# Reshaping a minibinder for a bacterial ASCH domain-containing protein

The target is a bacterial ASCH domain-containing protein, and the sequence here may cover just one domain of it.

Target sequence: MNSRRNSIEIVWSNYLNLIGENESTTKLKYNSWSFGDNKELADELVDIVLRGEKTATTSLYCLYEIENENLPKANDLGIVTDFDGNAKCVIKTNKVSVLPFLEVNAEFAYKEGEGDKSLEYWREGHINFFNRLLKELDMHFSEDMLVVCEEFEIVYK

The site combines acidic side chains and hydrophobic patches, drawn from helices, strands and loops. The binder is an 85-residue, largely helical minibinder.

Starting design: SVNNYVEFSEEEARRFAELVREHFKDVPELSEEEVREQLKKSGIQHQLRAVMRYVYEKYGLPFIELFFLLKEVVGPDEFSLRQRL

Backbone model:
């Protein structure tokens, strides 16, 4: 418990110091996550964020509904970790779009920074990923399902 | 600290095993130790999902209900079904 939170709390404290926020009185909040569903993917994706190649991410809209959770919004702060939970950076969400998966375009796929950065590579990877994710829920991925597309920037690393 | 290896607490493991046994009635064998073994995976999101997958696969219990039980143990801000790529 404590160790899986130590690097995240340290990075958060350092970010607050950077921007002049008092940790004991701040109203700023964050969420933390690693990308993907396995070590190789999580570690690679945070690495391309750190290199400036990945400035966007995609998730399934239906999971926000299932959890009864609010969608992400502009100015939300996130702490991205590697697979093992080591905090690597703080990002700030700049834009959120909700649209059918099949309508995601090449410009957005390029911002996700994966592979050759093509839409075709992006689609194959995401279809495979969403099918794996939904299998555990006894659901099937369909390309007309809504996705949540977030664009972000690093604000601390 | 040299020994700052941290695991999902024994209390959280015990509580989750208890809630699953209480909620489903058909899993009297789910033990605190089983839960702890699955919790040794890295990262809180992956540890919690690994536990849920283990229980889902071994005992055939519905993943979404397990999610809400585990969220009750760890708190609403610690765990999510949402995964970003």

Every structure and outcome below is a computational prediction, and none has been tested experimentally.

At the start, the binder's third helix meets the target's S34, F83, E136 and D138, while its fourth meets the target's E67, E69 and L137. The binder's C-terminal tail runs from target E67 to a hydrophobic cluster around target L41 and F129. Each mutant is made from the current lead, the best design so far, and is compared with it.

## E7R and L81N

Changing E7R in the N-terminal loop and L81N in the tail gives a mutant that ranks worse than the start. Binder E7 had only grazed the target's M1 and R4, while L81 lay against target E67 and formed a backbone hydrogen bond with it. The model cannot place this mutant reliably, so there are no new contacts to interpret and neither change can be singled out. Both are dropped.

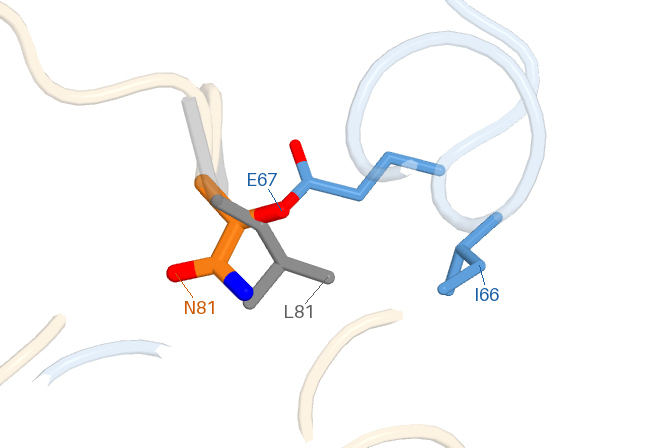
L81N near target I66 and E67, with the old side chain in gray, the new one in orange and target residues in blue. Dashes in these pictures mark polar contacts in a single prediction; the description keeps to bonds found in a majority of the models.

## F8E

F8E, in the N-terminal loop, leaves the ranking about the same. The phenylalanine brushed target M1, whereas the glutamate forms a salt bridge with target R5. Other contacts appear too, including a backbone hydrogen bond between binder G43 and target F83. Extra contacts need not make a superior design, and the start remains the current lead.

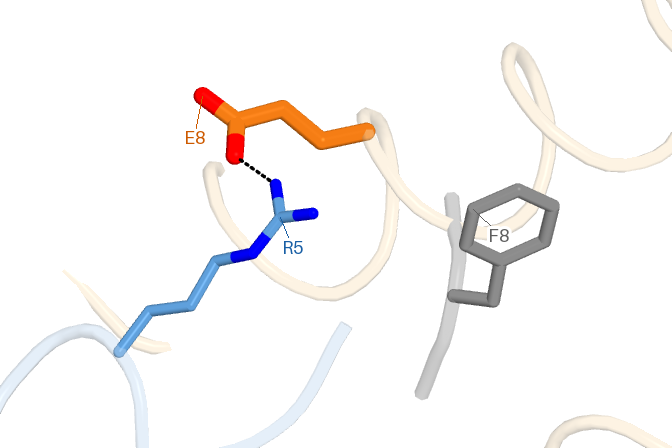
F8E and target R5, with the old binder overlaid on the new pose.

## Y56K

With Y56K in the third helix, the mutant is more likely to bind, by the model. The tyrosine's hydrogen bond to target D138 becomes a salt bridge. A flexible, positively charged lysine plausibly suits this acidic stretch better than a neutral ring does. This mutant becomes the current lead.

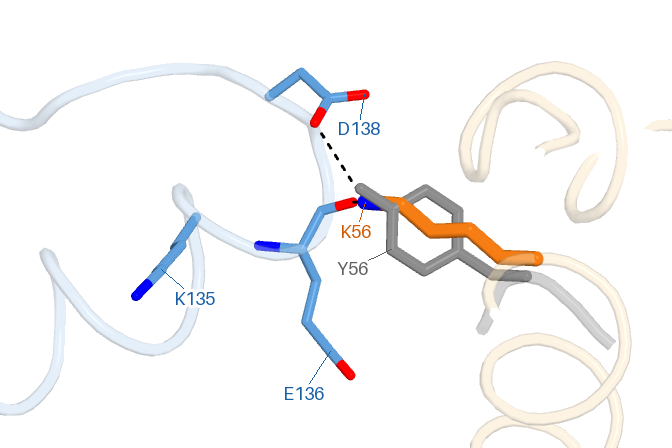
Y56K beside target K135, E136 and D138.

## R84Y

The tail change R84Y ranks far worse. The arginine rested against the target's W33, F35 and T57, paired its backbone with that of target G36, and formed a salt bridge with target E150. The tyrosine instead hydrogen-bonds to target E136, and the binder shifts, losing other contacts such as the salt bridge from its R49 to E136. Arginine's reach and charge probably help anchor the tail, and it stays.

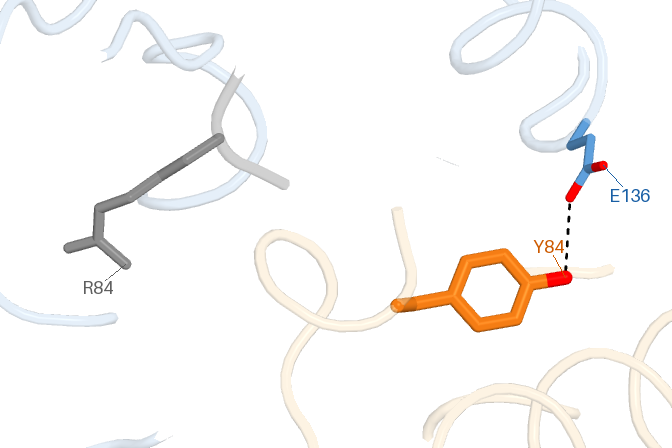
R84Y and target E136, with the old binder overlaid on the new pose.

## R53P

R53P, in the third helix, is inferior by the score. Proline still touches target E136 but cannot reproduce the arginine's salt bridge to it. It also lacks the backbone NH that a helix uses for hydrogen bonding, so lost charge and helix strain may both contribute. The change is discarded.

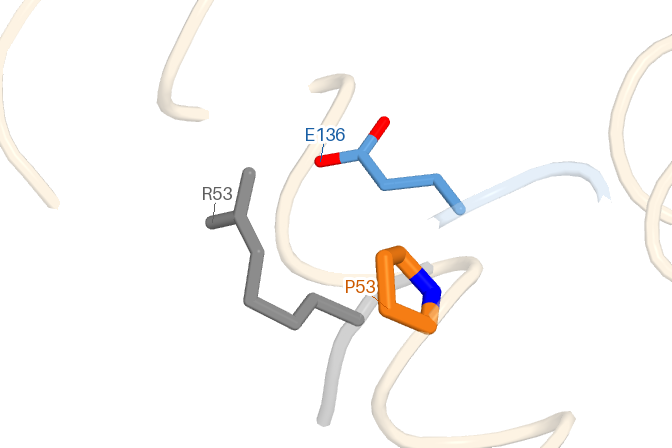
R53P next to target E136.

## F63W and L81A

Pairing F63W in the fourth helix with L81A in the tail makes binding less likely, by the model. Tryptophan keeps the phenylalanine's contacts with target E136 and L137, and alanine keeps the leucine's with target E67. Elsewhere, binder K71 loses its salt bridge to E67, while binder F68 gains contact with it. The larger ring or the smaller tail side chain could be responsible, and neither is kept.

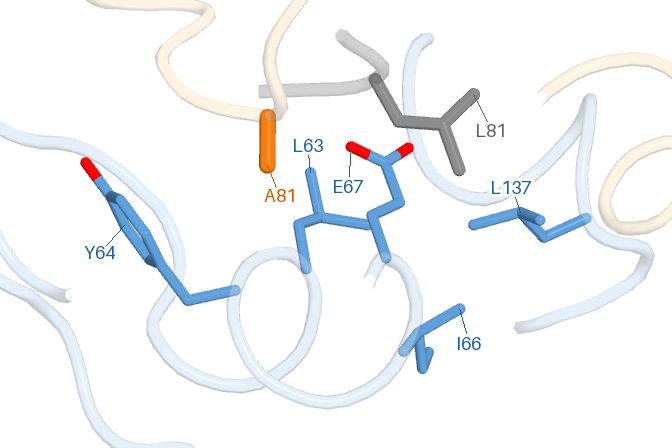
L81A among target L63, Y64, I66, E67 and L137.

## E7D and Q45E

E7D in the N-terminal loop and Q45E in the third helix together rank level with the current lead. Binder D7 settles against target N2, which E7 only skimmed. Binder E45 retains the glutamine's hydrogen bond to target S34, adds one to that residue's backbone, and touches target W33. These additions bring no clear benefit and are not carried forward.

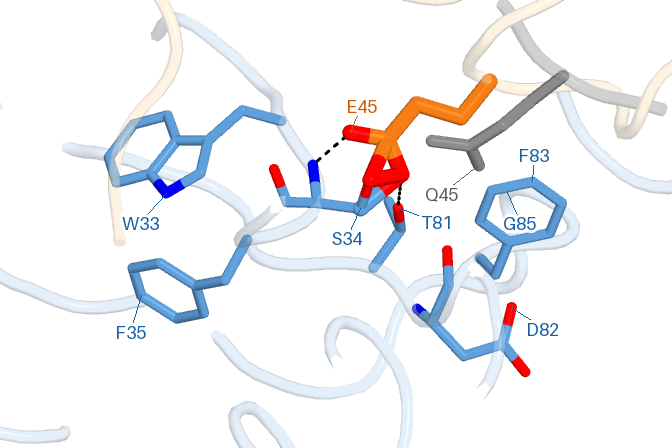
Q45E with nearby target residues, including W33, S34, F35 and F83.

## Q45E

On its own, Q45E again makes little difference to the ranking. The glutamate hydrogen-bonds to target S34, as the glutamine did, and also to its backbone. Either side chain can accept hydrogen bonds, which may explain why they are interchangeable here. The current lead keeps glutamine.

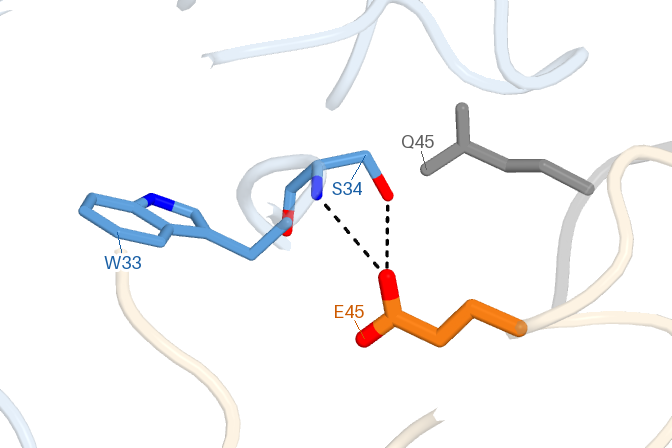
Q45E with target W33 and S34, the old binder overlaid on the new pose.

## P76K

The P76K mutant, changed in the loop after the fourth helix, is comparable by the score. Neither proline nor lysine makes a lasting contact with the target, so the added charge seems to find no partner. Proline stays.

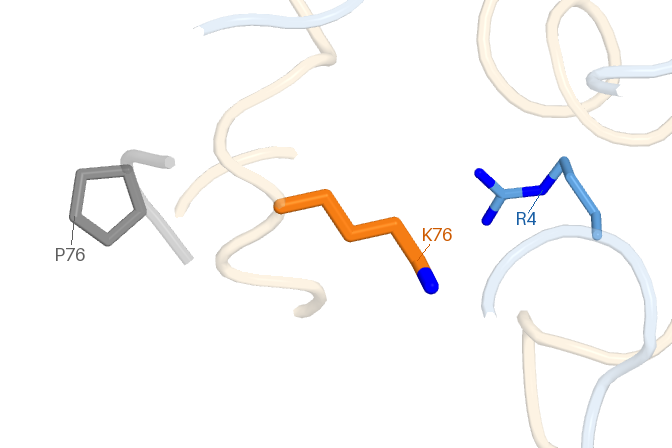
P76K and target R4, with the old binder overlaid on the new pose.

## S42G

S42G, in the loop before the third helix, ranks far better. The serine had no consistent target contact, and the glycine only grazes the target's F83 and D84. Binder E78 also loses its salt bridge to target R5, so the contacts do not explain such a large gain. Glycine allows backbone angles that other residues disfavor, and might let this turn fit the target more comfortably. The current lead now carries S42G and Y56K.

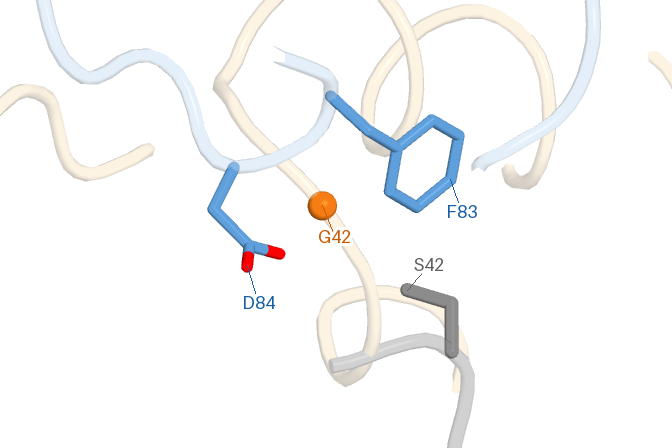
S42G near target F83 and D84, with the old binder overlaid on the new pose.

## N3D

Near the binder's N-terminus, N3D leaves the ranking essentially unchanged. The asparagine lightly touched the target's R4 and R5. An aspartate might be expected to pair with those arginines, but it holds no steady contact, perhaps because this end of the chain is mobile. It is not adopted.

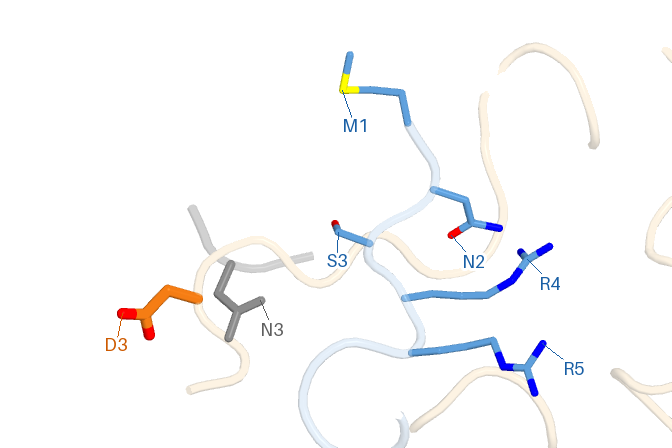
N3D with the target's N-terminal residues M1 through R5.

## H46I

The model makes H46I, in the third helix, less likely to bind. Isoleucine preserves the histidine's packing against target D37 and F83 but loses its hydrogen bond to target S34. This suggests that the position needs a polar group as well as bulk. Histidine is retained.

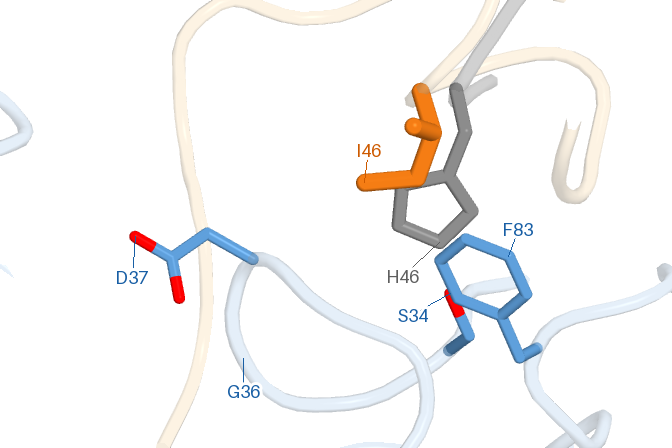
H46I among target S34, G36, D37 and F83.

## L85E

Changing the last residue, L85E, yields a mutant that ranks about the same. Glutamate keeps the backbone hydrogen bonds to target K54, T57 and T58, and still lies against target L41, H126 and F129. It gains a hydrogen bond to H126, but loses contact with target L45 and approaches the like charge of target E114. These effects may cancel, or the backbone bonds may matter most. Leucine stays.

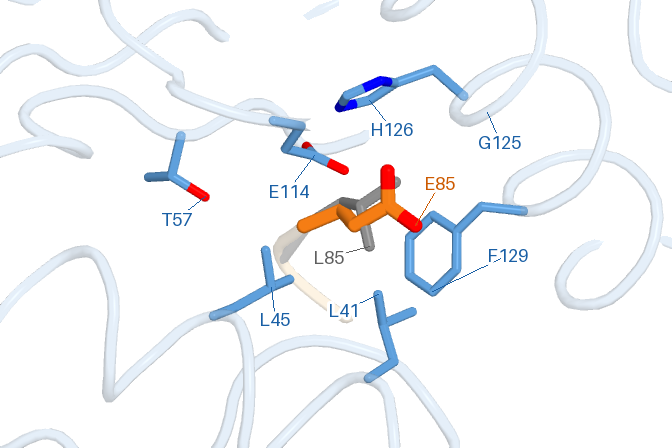
L85E surrounded by target residues including L41, L45, E114, H126 and F129.

## H46M and L81F

H46M in the third helix, combined with L81F in the tail, is far inferior by the score. Methionine touches target F83 but gives up the histidine's contacts with target S34 and D37. Phenylalanine keeps the backbone hydrogen bond to target E67, while its packing moves from there to target L133, E136 and L137. The lost S34 bond echoes H46I, though the relocated tail side chain may also cost something. Both changes are dropped.

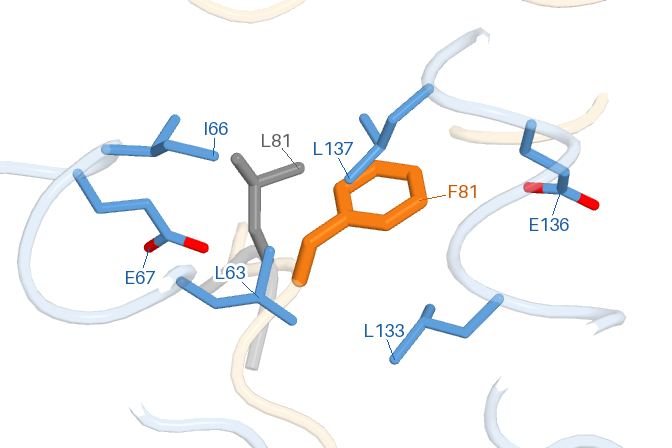
L81F among target L63, I66, E67, L133, E136 and L137.

## N3H

N3H, in the N-terminal loop, is about as likely to bind as the current lead, by the model. The histidine touches and hydrogen-bonds to target E9, replacing the asparagine's faint contacts with target R4 and R5. Taken with N3D, this suggests that the position has little influence. Asparagine remains.

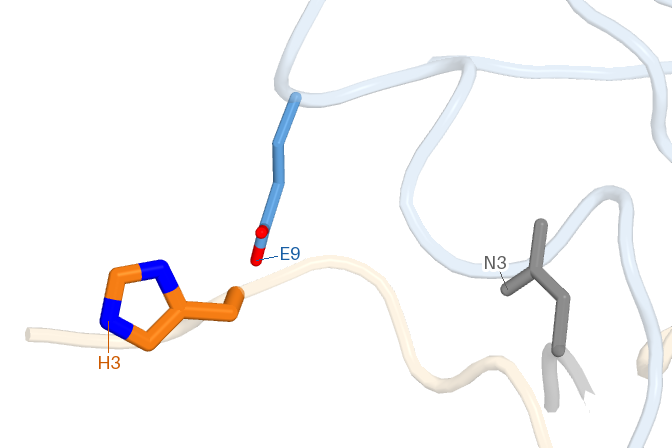
N3H and target E9, with the old binder overlaid on the new pose.

## A17V and F63Y

A17V in the first helix and F63Y in the fourth produce a mutant that is superior by the score. Binder position 17 has no stable target contact before or after, and tyrosine meets target E136 and L137 just as phenylalanine did.

Nearby contacts rearrange around target E136: binder R53 now packs against it, binder R49 loses its salt bridge to it, and binder E57 brings a like charge close. Binder R84 also gains contact with target S59. Valine might improve the binder's internal packing, or the tyrosine hydroxyl might suit a partly polar surface, but neither change is tested alone. Both enter the current lead.

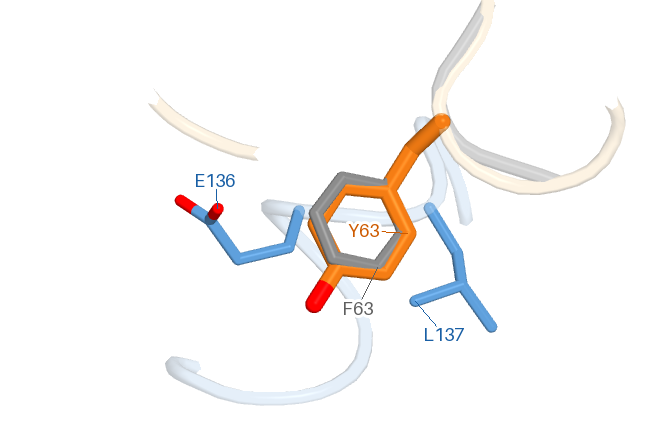
F63Y against target E136 and L137.

## K41Q

K41Q, in the loop before the third helix, ranks alongside the current lead. Lysine and glutamine each just brush target F83, so the charge here appears to matter little. A new contact between binder F68 and target E67 brings no evident advantage, and the change is not kept.

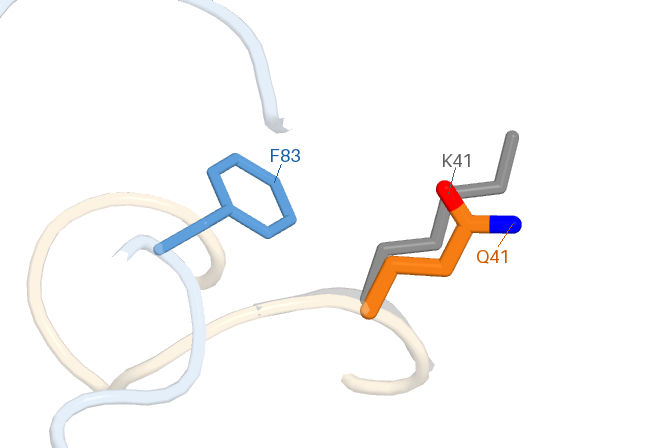
K41Q near target F83.

## The resulting design

The best design overall carries A17V, S42G, Y56K and F63Y. It ranks far better than the start, and its interface is predicted with confidence.

Final sequence: SVNNYVEFSEEEARRFVELVREHFKDVPELSEEEVREQLKKGGIQHQLRAVMRYVKEKYGLPYIELFFLLKEVVGPDEFSLRQRL

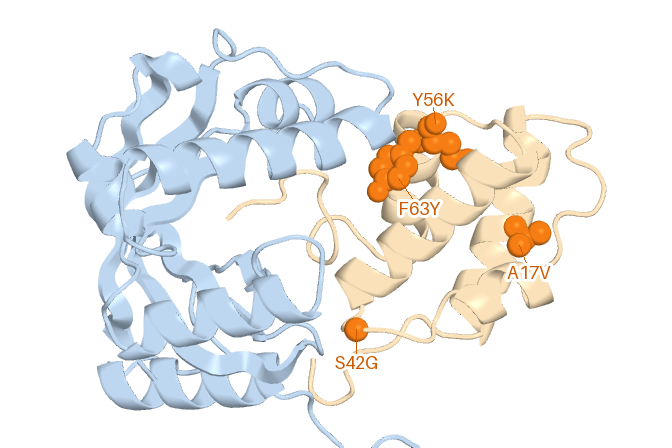
The final complex, with the target in pale blue, the binder in pale orange and side chains that differ from the start as orange spheres.

## What this target wants from a binder

The predictions favor long, positive side chains facing the target's acids: binder R53 at E136, K56 at D138 and especially R84 at E150. Binder K71 and R82 follow the same pattern at target E67, although neither is tested directly.

They also favor glycine at binder position 42, and histidine at 46, where it both packs and hydrogen-bonds to target S34. Tyrosine at binder position 63 covers target E136 and L137, but its benefit cannot be separated from that of valine at 17. In the tail, position 85 accepts leucine or glutamate with its backbone hydrogen bonds intact. Leucine is the safest choice at 81, since every mutant replacing it ranks worse, though each carries a second change.

The predictions argue against proline within the third helix, tyrosine in place of binder R84, and nonpolar replacements for binder H46. Extra contacts from the N-terminal loop, or changes of charge at binder positions 41, 45 and 76, offer little predicted gain.